The target is acylphosphatase from Trypanosoma.

Target sequence: MSQQGSEETRTSSSALQKKSNMIVRCHAFVRGRVQGVFYRKYAHKTAEELGLRGWVQNLPDGRVEWVAEGTRENIDSFVKWCHGGSPKARVEGVDVTTVAEGIKYSFERFEIRR

Starting binder sequence: QFSFEEVDSIVRASIKELLKERGIKPNAKERTEYYDKREEITEALKNLSDKDEIRKETEKLLFGQ

Folding the sequences together gives this model.
Amino acid sequence: MSQQGSEETRTSSSALQKKSNMIVRCHAFVRGRVQGVFYRKYAHKTAEELGLRGWVQNLPDGRVEWVAEGTRENIDSFVKWCHGGSPKARVEGVDVTTVAEGIKYSFERFEIRR
Amino acid sequence: QFSFEEVDSIVRASIKELLKERGIKPNAKERTEYYDKREEITEALKNLSDKDEIRKETEKLLFGQ
Repeated sequence: MSQQGSEETRTSSSALQKKSNMIVRCHAFVRGRVQGVFYRKYAHKTAEELGLRGWVQNLPDGRVEWVAEGTRENIDSFVKWCHGGSPKARVEGVDVTTVAEGIKYSFERFEIRR
Repeated sequence: QFSFEEVDSIVRASIKELLKERGIKPNAKERTEYYDKREEITEALKNLSDKDEIRKETEKLLFGQ
């Protein structure tokens, strides 16, 4: 199999698990009526339910910024949730700026930053 | 008993009234700070069950009285 190189031999079985269990880090900004509506609280709850690690914060320009680490599938679910947001939020857009794949977790939990 | 959302609604109305009474018209940065304070105030008062108490405590927390 083409996956049997020395580095790939060390990780061949792990490469298949790695793809299914691969951790990605996603960095994004949320635009709209997203501050003062508990967006961060609901984002925190949703991220915990998805097993994500990272943080979410309000920016002085009116946006919400977040970083989330987890499986691709759970990150995609979180991004989908972000387009709806909290009950009183009115999300105008979610701007994903970077996605890093094959990373190690940098955070122990998902936190709301001031 | 009030739900979390009912407490939030009372806090929101209280802050709006308090800012209007004091003639405070926050700029964009100050609005972000008031949005943060509003969420913090609701969390601090979420277990109160009296509307007038929530309004009074909101004023104390908002203006440091």

All structures here are computed rather than measured, so read every effect on binding as a prediction.

Is the binder edit D36M expected to increase affinity for the target?

No, a large decrease is expected. D36, on the binder's second helix, forms a salt bridge with target R40 and a hydrogen bond with target N58. Methionine has no charge and is poor at hydrogen bonding, which probably explains why this candidate cannot be placed reliably on the target. D36 stays.

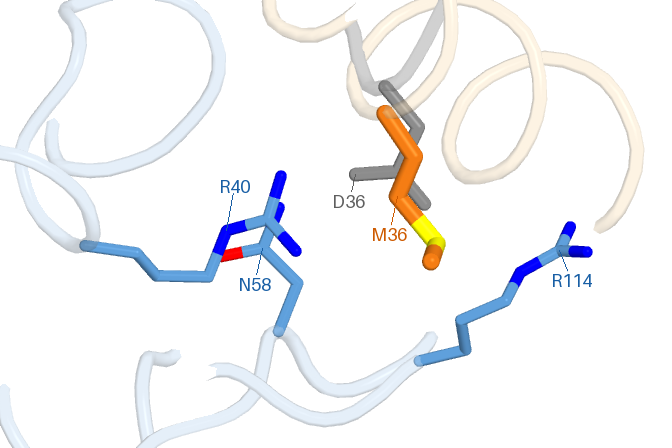
D36M is shown near target R40, N58 and R114, with the old side chain in gray, the new one in orange and the target's residues in blue. Each close-up shows one of several predicted models, with close polar atoms joined by dashes; the text goes by what most predictions agree on, which may be fewer bonds.

Is the predicted effect of E39F on affinity positive, negative or null?

Negative. Binder E39, also on the second helix, hydrogen-bonds to the backbone of target loop residues G36, V37 and F38 and forms a salt bridge with target R40. A phenyl ring can do neither job, and the candidate has no dependable modelled position. The edit is dropped.

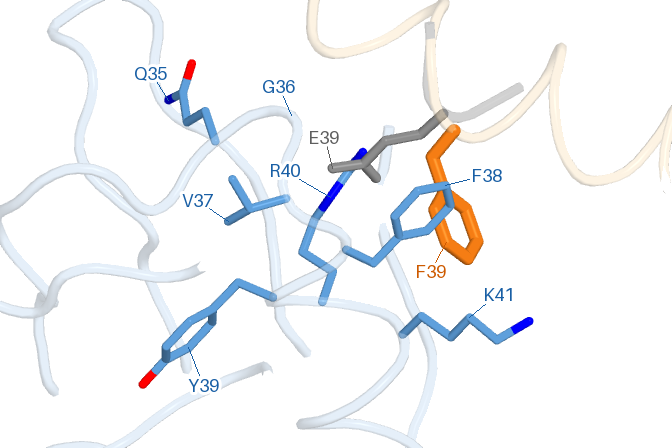
E39F is laid onto the earlier design's pose beside target residues Q35 to K41.

Does the E39I candidate bind more tightly or more loosely than the best design so far?

More loosely, by prediction, and again its placement is uncertain. Isoleucine is smaller than phenylalanine but just as nonpolar, so bulk alone is unlikely to be the trouble. The target loop seems to need polar atoms to meet its backbone, and the binder keeps E39.

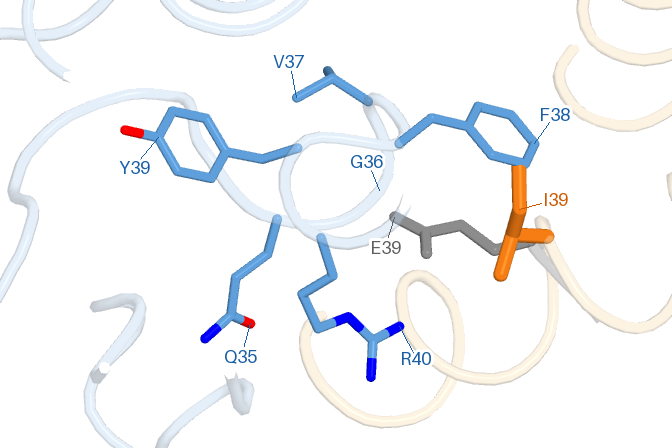
E39I is laid onto the earlier design's pose beside target residues Q35 to R40.

Is it true that A28Q together with N47D would impair recognition of the target?

Not true; recognition is predicted to improve. On the binder's second helix, A28 only grazes target P60, whereas the longer Q28 rests against target D61 and hydrogen-bonds to its backbone. Binder K29 also gains contact with target P60, and binder T32 with target Q35. Position 47, in a binder loop, has no lasting target contact before or after. Q28 is the likelier contributor, though the pair is not separated. Both edits are carried forward.

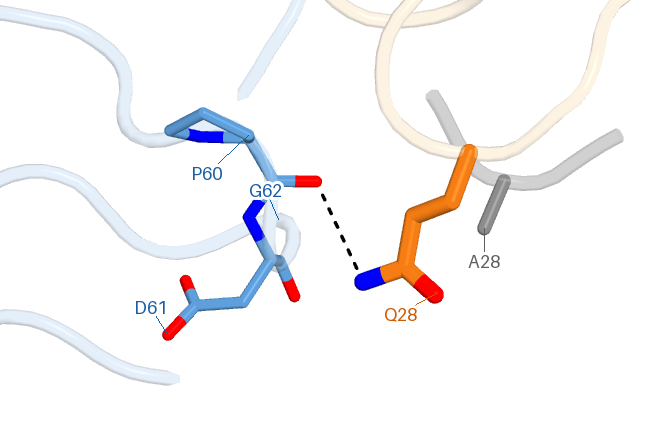
A28Q is shown with target P60, D61 and G62.

Could you help me understand how A13S, Y35N and R38Q together affect recognition?

Predicted recognition improves, though the contacts do not show why. Binder position 13, on the first helix, stays clear of the target. On the second helix, binder N35 lies against target Q35 and G36 as the tyrosine did, and binder Q38 keeps the arginine's hydrogen bond to the backbone of target G36. No single edit can be credited, and all three are kept.

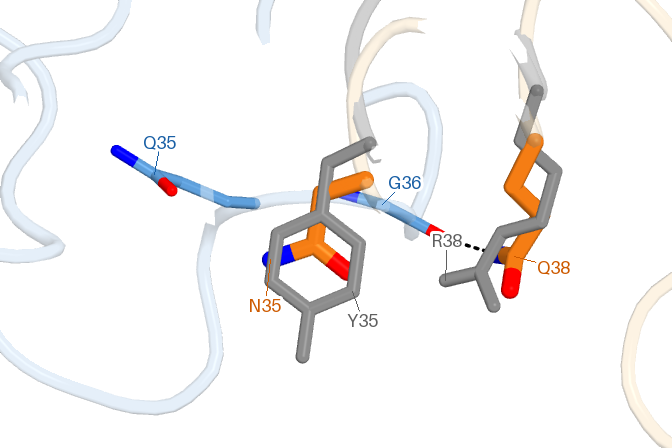
Y35N and R38Q are shown with target Q35 and G36.

How's binding affected by D8N?

Positively, in the prediction. In the best design so far, D8 on the binder's first helix merely brushes target F38 and K88. N8 sits against target F38 and hydrogen-bonds to the backbone of target G36. Asparagine's amide can donate a hydrogen bond, which a charged aspartate cannot, and that may be the advantage. Binder E5 also gains contact with target K88, while binder R12 is no longer close to that like charge. N8 is adopted.

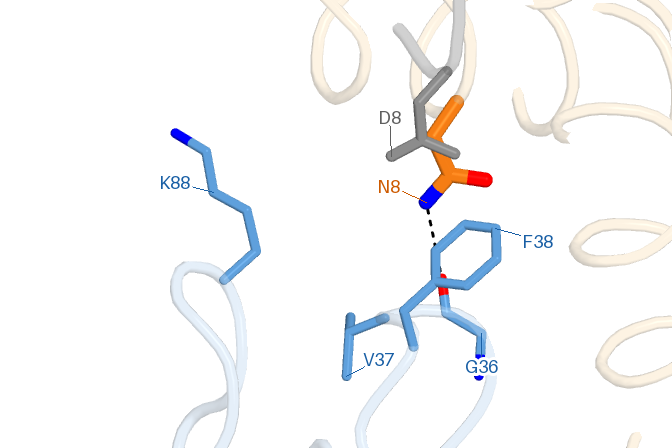
D8N is shown with target G36, V37, F38 and K88.

Is Q38K expected to increase the binder's affinity?

No, a steep decrease is expected. Binder Q38 hydrogen-bonds to the backbone of target G36, and with lysine there the complex cannot be modelled with confidence. Positive charge alone is a poor explanation, since the starting arginine makes that same bond. Perhaps the flat polar ends of glutamine and arginine fit in a way that lysine's tip does not. Q38 stays.

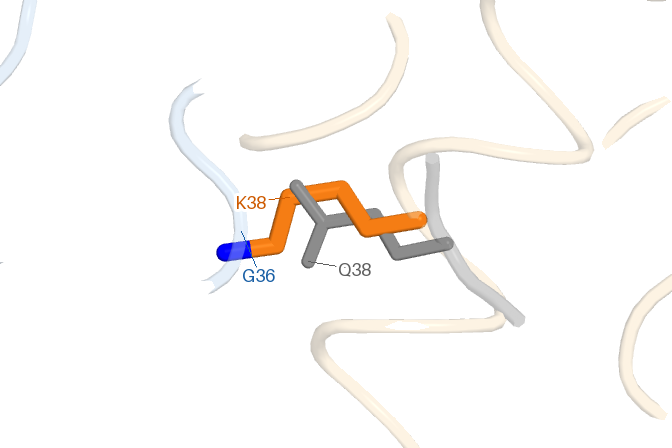
Q38K is shown with target G36.

Is the predicted effect of E5M positive, negative or null?

About null. On the binder's first helix, glutamate and methionine both lie against target K88. That suggests the contact depends more on a long side chain than on a negative charge. With no clear gain, E5 is retained.

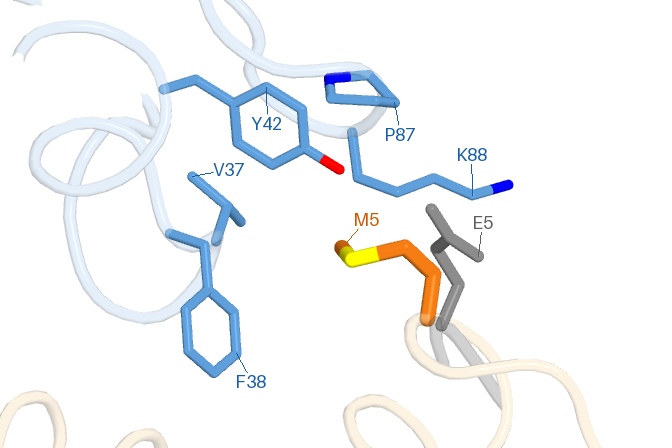
E5M is shown with target V37, F38, Y42, P87 and K88.

Would you tell me whether a candidate with R12L, Q28E and E40N binds more tightly or more loosely than the best design so far?

Far more loosely, as modelled, with no trustworthy placement. Beforehand, binder R12 sits near the like-charged target R33, binder Q28 bonds to the backbone of target D61, and binder E40 only skims target R114. Q28E would put a negative charge beside target D61, a plausible source of repulsion, but the blame cannot be assigned among three edits. None is kept.

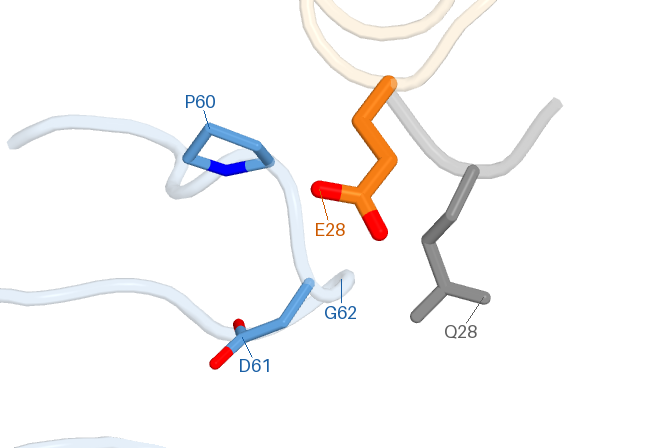
Q28E is shown with target P60, D61 and G62.

Is it true that K29F would impair recognition?

True; recognition is predicted to suffer badly. Binder K29, on the second helix, leans on target P60, and the phenylalanine candidate finds no convincing position on the target. Aromatic rings often pair well with proline, so the old contact does not explain the loss, although a rigid ring may fit less easily than a flexible chain. K29 stays.

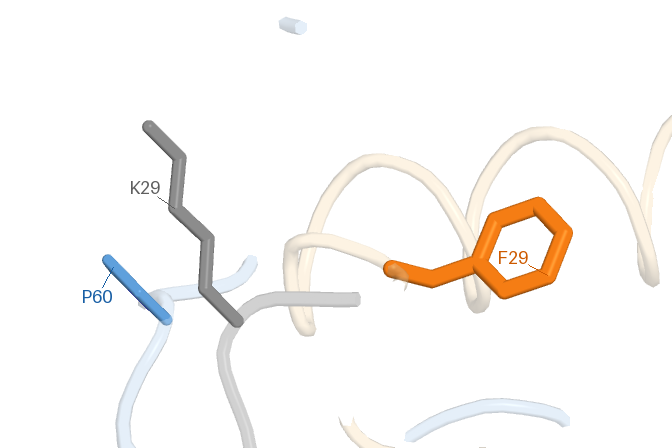
K29F is laid onto the earlier design's pose beside target P60.

I wonder what F4L does to the binder's recognition of the target?

Recognition is predicted to improve. On the binder's first helix, F4 touches target F38. L4 keeps that contact and adds target K41, while neighbouring binder E5 gains contact with target P87. A smaller hydrophobic side chain may let this end of the helix settle more snugly. L4 joins the best design so far.

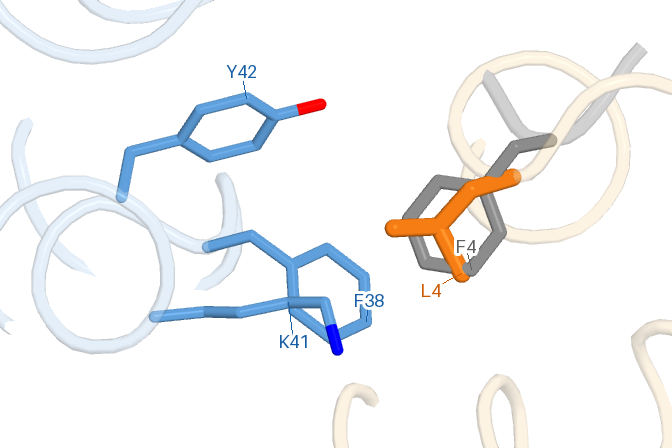
F4L is shown with target F38, K41 and Y42.

How's binding affected by K29R with T32S?

It isn't much, by prediction. Binder R29 meets target P60 as the lysine does. Binder S32 preserves threonine's hydrogen bonds to target Q35 and the backbone of target L59, along with its contact with target P60. It no longer nestles against target Q35, and binder N35 loses a hydrogen bond to that residue. Keeping the long basic chain and the hydroxyl appears to be enough, but neither edit is adopted.

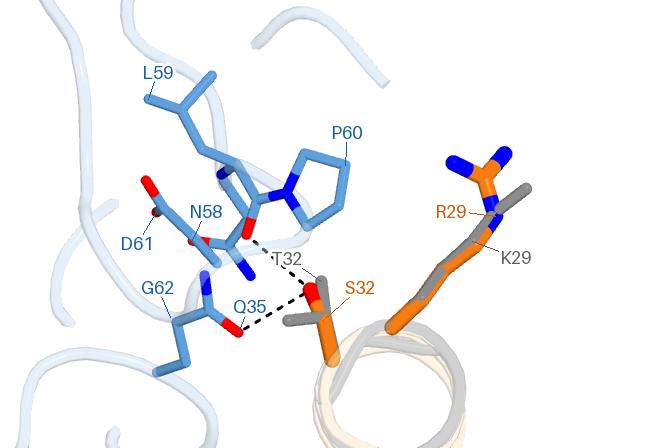
T32S and K29R are shown with target Q35 and residues N58 to G62.

Is L4R expected to increase affinity?

No, a large decrease is expected. Binder L4 rests against target F38 and K41, and with arginine the binder's position becomes uncertain. The edit brings a positive charge to a hydrophobic contact next to a target lysine, a likely mismatch given that both leucine and phenylalanine are accommodated. L4 stays.

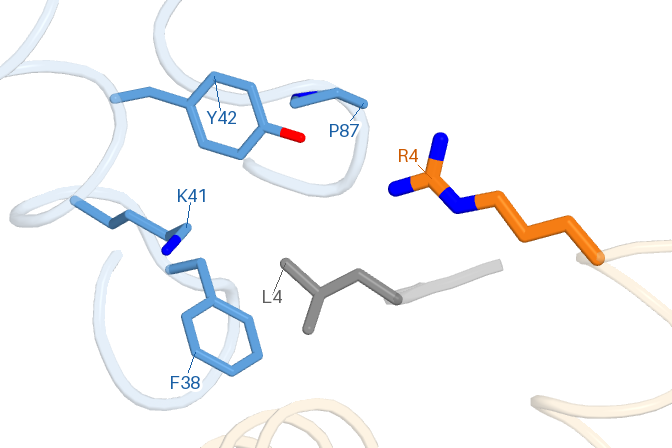
L4R is laid onto the earlier design's pose beside target F38, K41, Y42 and P87.

Is the predicted effect of the binder edit Q38F positive, negative or null?

Strongly negative. The glutamine's hydrogen bond to the backbone of target G36 disappears, and the new ring makes no consistent target contact. Binder L4 also loses touch with target K41. The edit seems to give up a useful polar bond for nothing in return, and it is discarded.

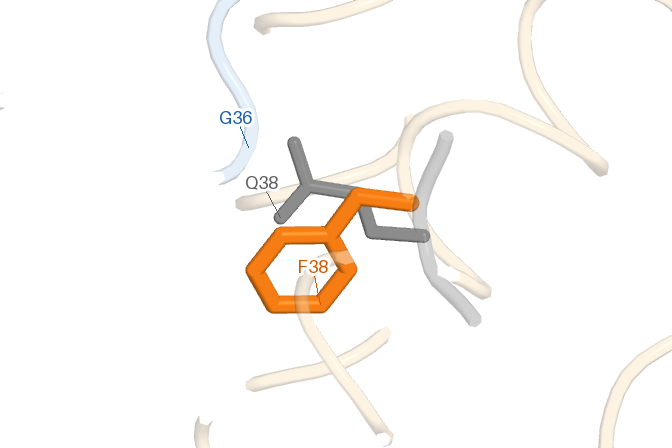
Binder Q38F is shown with target G36.

Does the N35L candidate bind more tightly or more loosely than the best design so far?

Neither; it is predicted to bind about as well. Binder L35 covers target Q35 and G36 as the asparagine does, but lacks its hydrogen bond to target Q35. That bond appears dispensable, or else the leucine's nonpolar contact makes up for it. N35 remains.

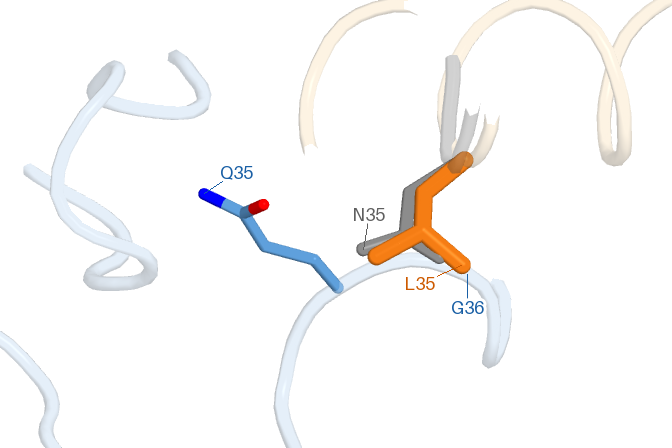
Binder N35L is shown with target Q35 and G36.

Is it true that Q38Y with E40W would impair recognition?

True; a severe impairment is predicted, and no reliable complex emerges. In the best design so far, binder Q38 bonds to the backbone of target G36 and binder E40 forms a salt bridge with target R114. Two bulky rings replace these polar side chains. The result with Q38F makes the tyrosine suspect, but the tryptophan's share is unknown. Both edits are dropped.

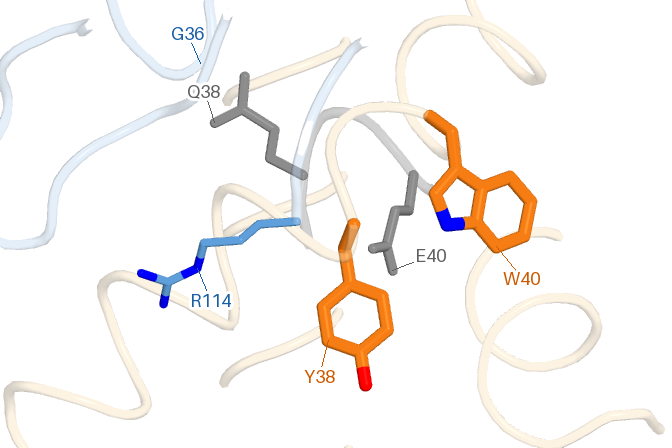
Binder Q38Y and E40W are shown with target G36 and R114.

Could you help me understand the combined effect of E5Q, R12Y and E43L on recognition?

Predicted recognition suffers greatly, and the binder's placement is unresolved. Beforehand, binder E5 hydrogen-bonds to target Y42 and lies against target P87 and K88, while binder R12 is near target R33. Binder E43 touches target F38 and forms a salt bridge with target K41. Losing that bridge could matter, as could changing R12, but these edits are not separated. None is carried forward.

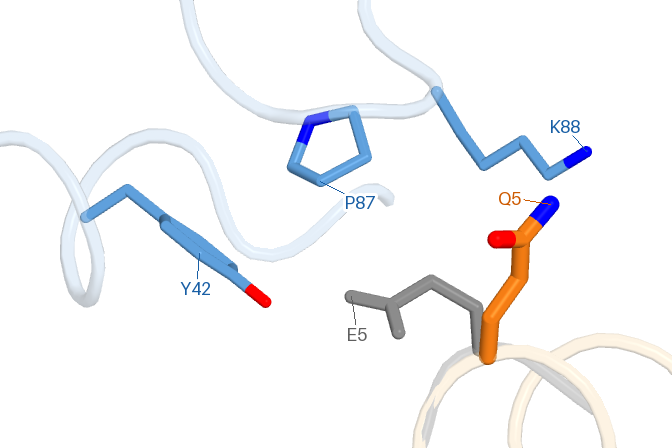
E5Q is laid onto the earlier design's pose beside target Y42, P87 and K88.

The best design overall carries F4L, D8N, A13S, A28Q, Y35N, R38Q and N47D. It is predicted to bind far better than the starting binder, and its interface is modelled with confidence.

Final binder sequence: QFSLEEVNSIVRSSIKELLKERGIKPNQKERTEYNDKQEEITEALKDLSDKDEIRKETEKLLFGQ

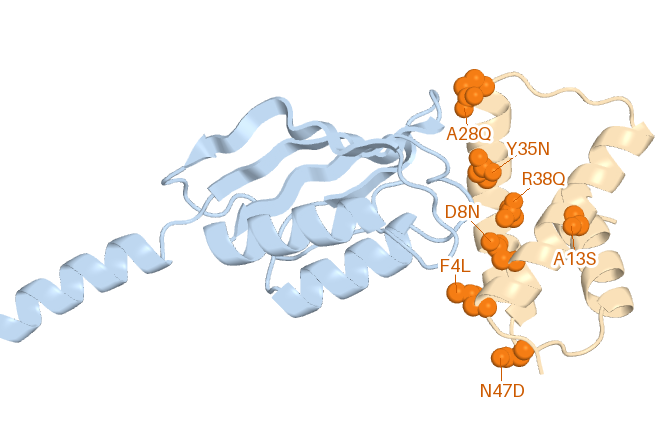
The whole final complex is shown with the target in pale blue, the binder in pale orange and the side chains that differ from the start as orange spheres.

What does this target want from a binder?

The predictions favor polar side chains that meet the backbone of the target's G36 to F38 loop: glutamate at binder position 39, asparagine at 8 and glutamine at 38. They also favor aspartate at binder 36, which joins E39 in pairing with target R40. Binder E40 and E43 add salt bridges to target R114 and K41, though neither is tested alone.

Around this polar core, the predictions favor leucine at binder 4 against target F38 and K41. Near the target's L59 to D61 stretch, the better designs have glutamine at binder 28, a long basic side chain at 29 and a small hydroxyl-bearing one at 32. There is some freedom at binder 5, which accepts methionine, and at binder 35, which accepts leucine.

The changes to avoid, by these predictions, are nonpolar replacements at binder 36 and 39, lysine or an aromatic ring at 38, phenylalanine at 29 and arginine at 4.